The target was large ribosomal subunit protein uL23 from an unclassified Candidatus Gracilibacteria organism. The site was a surface of strands and neighbouring helices, where a few hydrophobic side chains lay among many basic ones.

Target sequence: MRLFRILKKPITTEKTANLSLVKNAYVFEVSDDATKIDIKKAIKEIYGVEVDSVNVLHTREKFKYGRKKGMQLRKRSSKKAYVTLKDAKATLDFTITK

The starting design, a helical minibinder of 84 residues: SPEEEIMFILDDIRDYADRLIRKAERTDGQAVRDAREAVRLAENGQPDAALEIMLEAKDRVKDDEVKDLVISIRMLLIDLIPAQ

All structures and changes in binding described here were predicted by a computational model, not measured.

At the start, binder helix 1 presented E4, E5, F8 and D12 to a basic patch formed by the target's K62, R74 and K75, while binder Y16 lay against target L57. Helix 4 ran across the target's N55, L57, K80 and Y82 and ended near its K15.

The first candidate, V61→T, ranked about the same as the starting design. This binder loop position made no lasting contact with the target as either valine or the similarly sized threonine. The starting design remained the current lead.

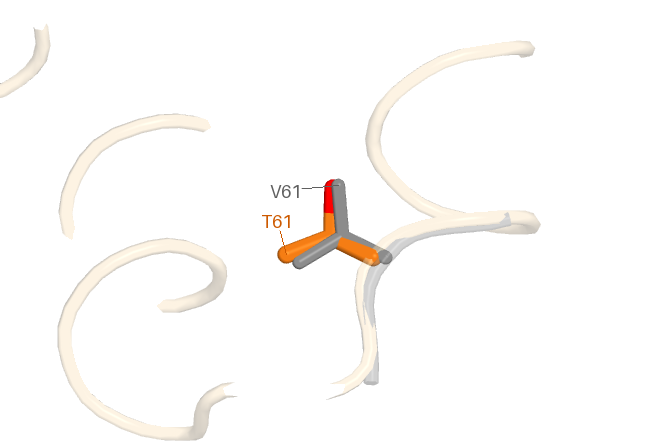
Binder edit V61→T, with the old side chain in gray and the new in orange; target residues, blue in the close-ups, are too distant to appear here. In every panel, a dashed line is a polar contact in that particular model; the text counts only contacts that most of the models share.

S72→M, on helix 4, made the binder far less likely to bind, by the model. The serine had hydrogen-bonded to target N55, and with methionine the complex could not be placed with confidence. A long side chain may not fit so close to the target's strand, though the uncertain structure could not confirm that.

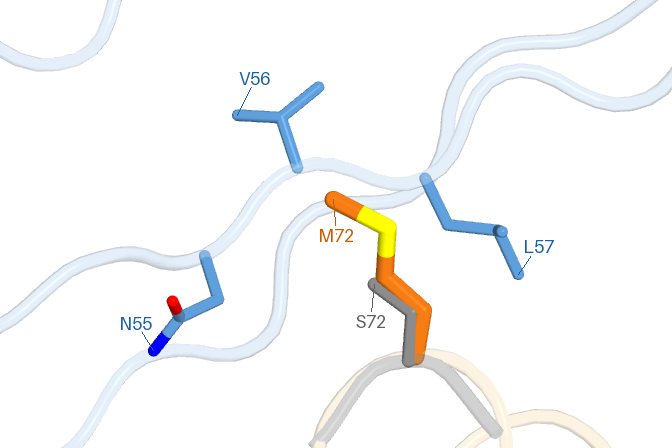
Binder edit S72→M beside target N55, V56 and L57.

The next candidate combined R74→I and P82→E on helix 4, and it ranked better. Binder R74 had only grazed target L19 and S20, and the isoleucine made no stable contact. P82 had brushed target K15, whereas the glutamate rested against target T13. On helix 3, binder D48 gained a salt bridge to target K15, binder L51 moved from target L19 to that same lysine, and binder K58 met target Y82, although hydrogen bonds to target N55 were lost. Both edits made the binder more negative, which plausibly suited this basic site, but neither could be credited alone. Both were carried forward in the current lead.

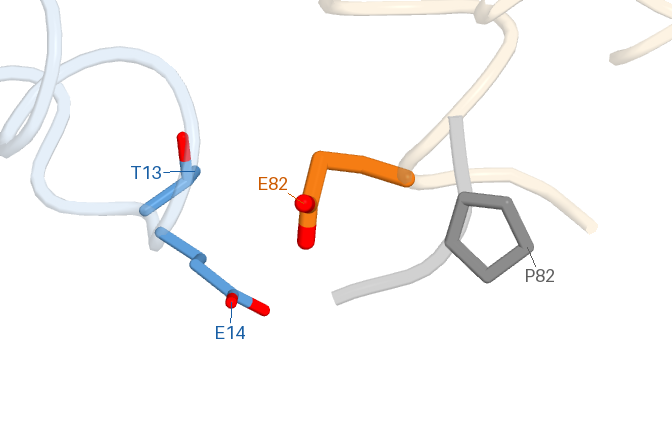
Binder edit P82→E near target T13 and E14, with the old binder laid onto the new pose.

D12→T on helix 1, together with K58→F on helix 3, ranked far worse than the current lead. Binder D12 had lain against target T59 and formed a salt bridge with target K62, and binder K58 had leaned on target Y82. Neither replacement held a contact. Helix 1 also lost its links to target R74 and the salt bridge from binder D15 to target R60, suggesting that it had loosened along its length.

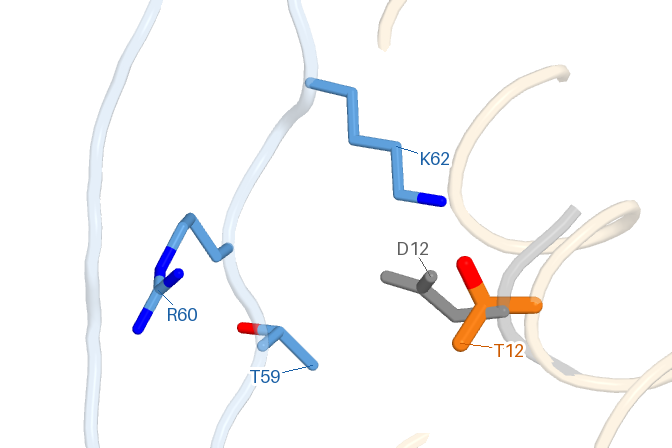
Binder edit D12→T with target T59, R60 and K62.

On its own, D12→Q also left the design far less likely to bind, by the model. The glutamine only skimmed target T59 and R60, and the salt bridge to target K62 was gone. Binder E4 and F8 again let go of target R74, and F8 lost target K75 too. The short, charged aspartate appeared to hold helix 1 where its neighbours could reach their partners.

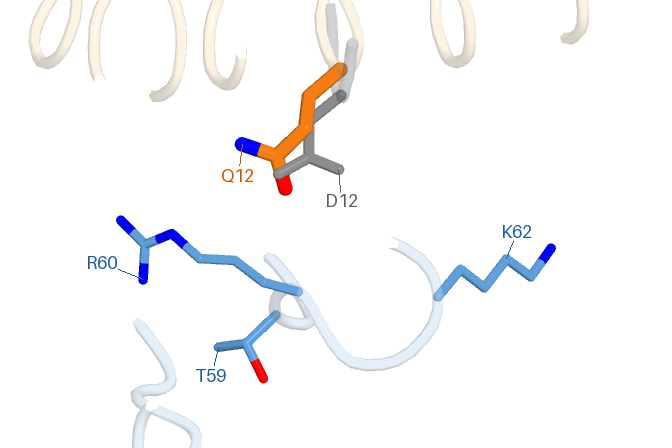
Binder edit D12→Q with target T59, R60 and K62.

Pairing F8→Y with the reversion E82→P gave a candidate that ranked worse. The tyrosine kept the phenylalanine's contacts with target K62, R74 and K75. The proline, however, gave up target T13, and nearby binder I78 came off target K15. The visible losses thus lay at the end of helix 4, although a cost from the added hydroxyl could not be excluded.

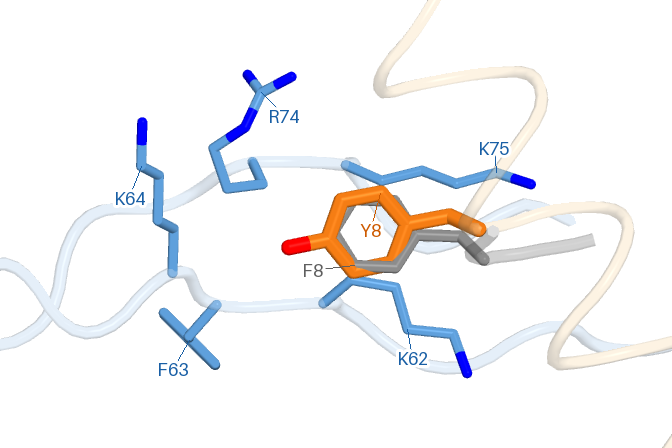
Binder edit F8→Y among target K62, K64, R74 and K75.

With E4→Q and L76→V, the design ranked far worse. Binder E4 had formed a salt bridge with target R74, while the neutral glutamine merely brushed target K64. Binder L76 had rested on target L57, which the shorter valine hardly reached. Contacts with target K75 and K15 also fell away. Lost charge, lost hydrophobic reach or both could have been responsible.

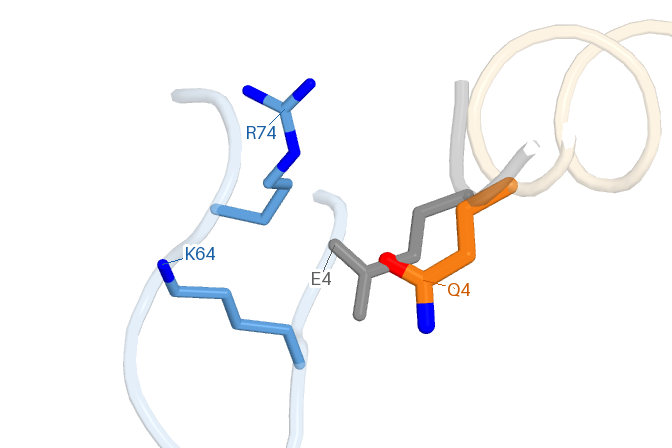
Binder edit E4→Q near target K64 and R74.

F8→Q and D12→E, both on helix 1, made binding far less likely, by the model. Of the target residues that F8 had touched, the glutamine kept only R74, perhaps because it lacked a broad ring for the lysine chains to lie against. E12 retained the negative charge but made only glancing contact with target T59 and K62, with no salt bridge. This hinted that length mattered as well as charge at binder position 12, though the two edits were not separated.

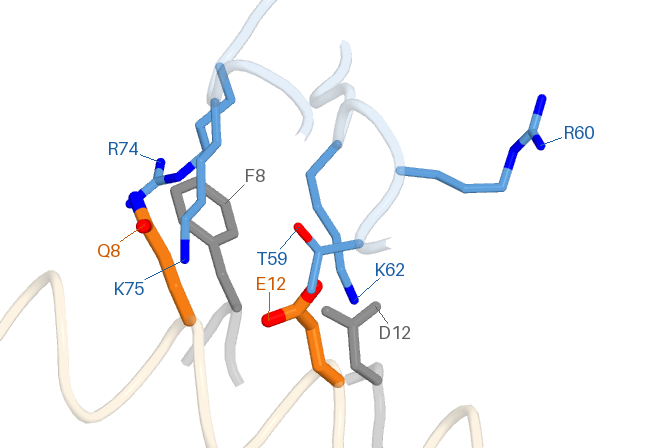
Binder edits F8→Q and D12→E with target T59, R60, K62, R74 and K75.

A candidate carrying F8→R and D79→W ranked worse. The arginine left the basic patch, as like charges might be expected to, and just grazed target E61. On helix 4, the tryptophan exchanged the aspartate's salt bridge with target K80 for packing against target I11, T59 and K80. The whole binder shifted, losing salt bridges to target R74 and K15 and a hydrogen bond to target H58. The new packing apparently did not make up for these losses.

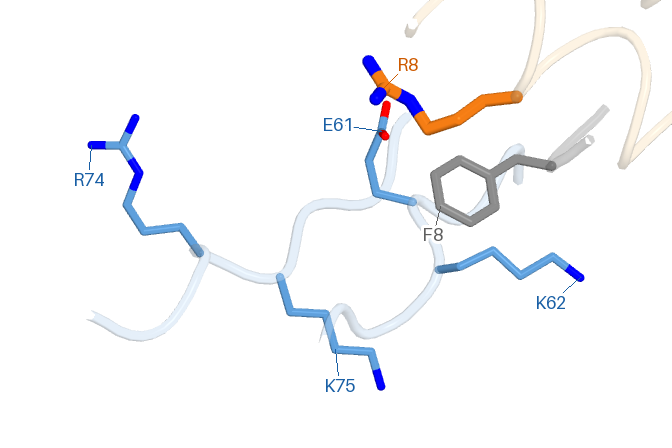
Binder edit F8→R with target E61, K62, R74 and K75.

T27→V and I71→L together made the design more likely to bind, by the model. Binder position 27, in a loop, had no persistent target contact before or after. On helix 4, L71 lay against target N55 and Y82 just as the isoleucine had. Binder E4 added packing against target R74, while binder D15 lost its salt bridge to target R60. Leucine generally favours a helix more than isoleucine does, but the contacts did not clearly explain the gain. This candidate became the current lead.

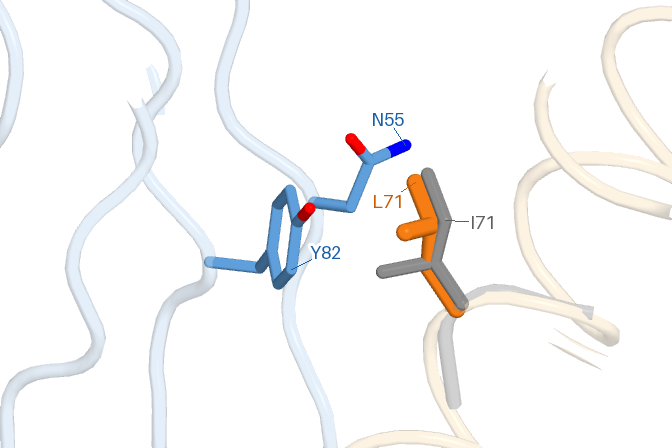
Binder edit I71→L against target N55 and Y82.

The combination of E4→F and D48→E ranked far worse than the current lead. The phenylalanine lay against target K64 and R74 but could not replace the salt bridge to that arginine. On helix 3, the longer E48 failed to keep the aspartate's salt bridge to target K15. Binder D59 and D68 also lost their pairings with target K23 and K36, so the cost may have come from a broad loss of charge pairing.

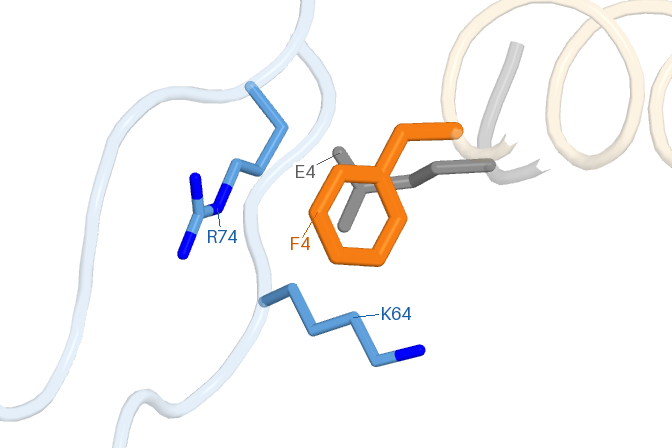
Binder edit E4→F near target K64 and R74.

Y16→L, on helix 1, was less likely to bind, by the model. The tyrosine had covered target L57 and hydrogen-bonded to the backbone of target H58. Leucine could not make that bond and scarcely reached L57. The binder shifted, and its D48 and L51 lost target K15, suggesting that the tyrosine helped to fix its position on the strand.

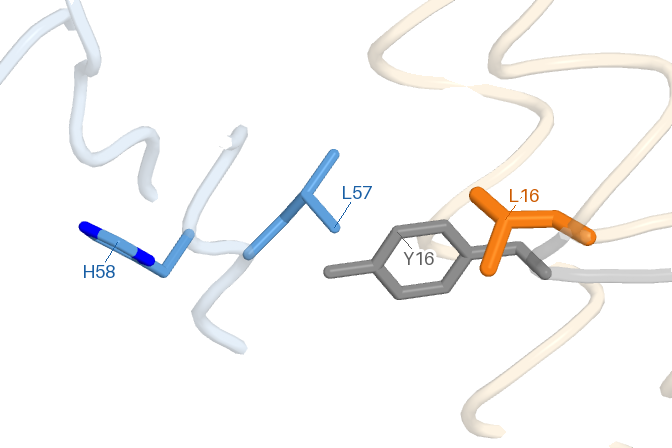
Binder edit Y16→L beside target L57 and H58.

I81→D, near the end of helix 4, ranked better. Both side chains lay against target K15, and no other contact changed. No new salt bridge appeared, so the likeliest reading was a general electrostatic benefit from putting an acid near the lysine. The edit joined the current lead.

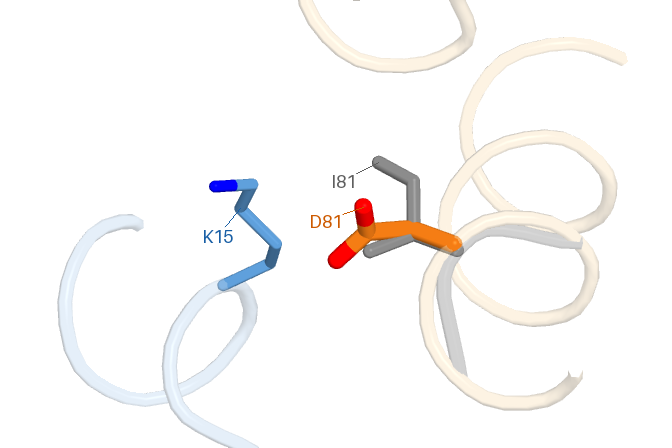
Binder edit I81→D beside target K15.

By the model, S72→V was far less likely to bind. In the current lead the serine sat against target L57, as did the valine, yet over on helix 1 binder E5 lost target K75 and binder D12 came away from target T59. Taken with the methionine result, this suggested a tight spot where extra bulk disturbed the seating of the binder.

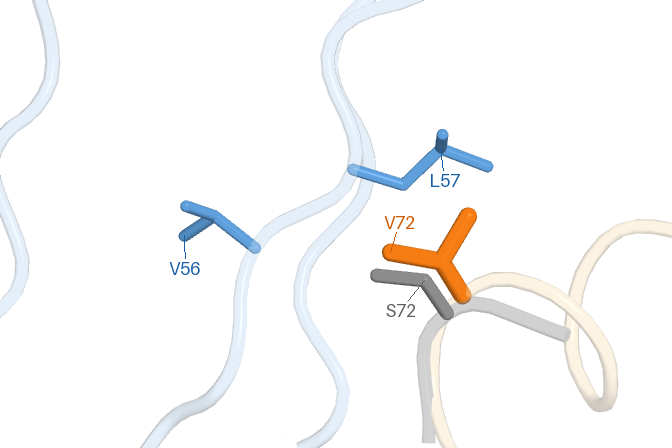
Binder edit S72→V beside target V56 and L57.

K58→F, this time alone, ranked worse. The lysine had lain along target Y82, whereas the phenylalanine found no regular partner, and binder M75 lost touch with target A81. A flexible chain seemed to reach that tyrosine better than a rigid ring. The edit may therefore have contributed to the earlier drop alongside D12→T.

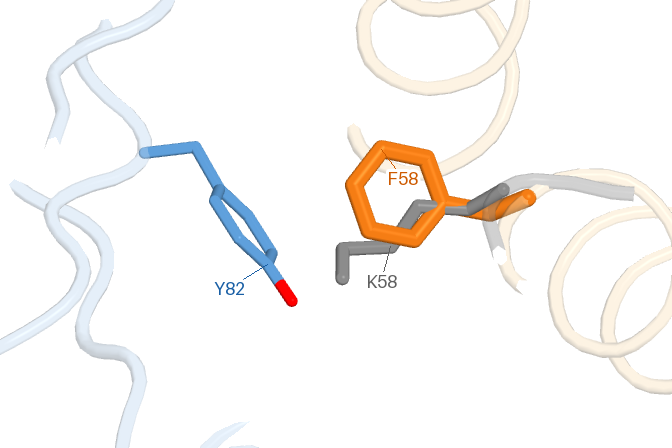
Binder edit K58→F near target Y82.

The D79→Y candidate ranked far worse than the current lead. The tyrosine still touched target K80 but gave up the salt bridge, and binder M75 lost contact with target V27. As with tryptophan, an aromatic ring appeared to be a poor substitute for the charge.

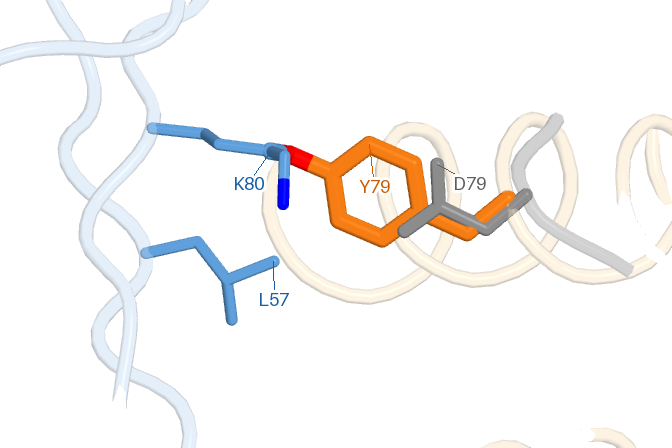
Binder edit D79→Y with target L57 and K80.

The best design overall was the one that added I81→D to R74→I, P82→E, T27→V and I71→L. It ranked far better than the start, and its interface was predicted with confidence.

Final sequence: SPEEEIMFILDDIRDYADRLIRKAERVDGQAVRDAREAVRLAENGQPDAALEIMLEAKDRVKDDEVKDLVLSIIMLLIDLDEAQ

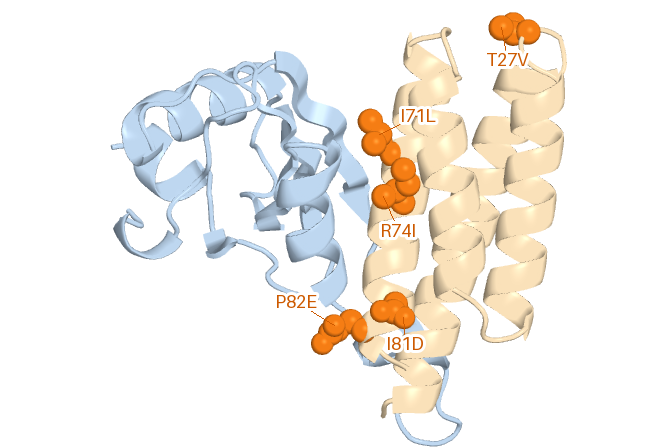
The final complex, with the target in pale blue, the binder in pale orange and the side chains that differ from the start as orange spheres.

For this target, the predictions favoured a snug, largely hydrophobic centre surrounded by acids. In the centre, binder M75, which was never edited, lay among target V27, N55, L57, K80, A81 and Y82. Around it the binder did best with leucines at 71 and 76, a small serine at 72, lysine at 58 against target Y82, and tyrosine at 16 to reach the backbone of target H58. Binder F8 supplied an aromatic face for target K62, R74 and K75.

Around that centre, binder E4, E5, D12, D48, D59, D68 and D79 paired with target R74, K75, K62, K15, K23, K36 and K80, respectively, and acids at binder 81 and 82 were favoured near target K15 and T13. The predictions argued against adding bulk at binder position 72, replacing the aromatics at 8 and 16, or trading salt-bridging acids for neutral or aromatic side chains. Even lengthening D12 or D48 to glutamate, tried only alongside other edits, lost the modelled salt bridge.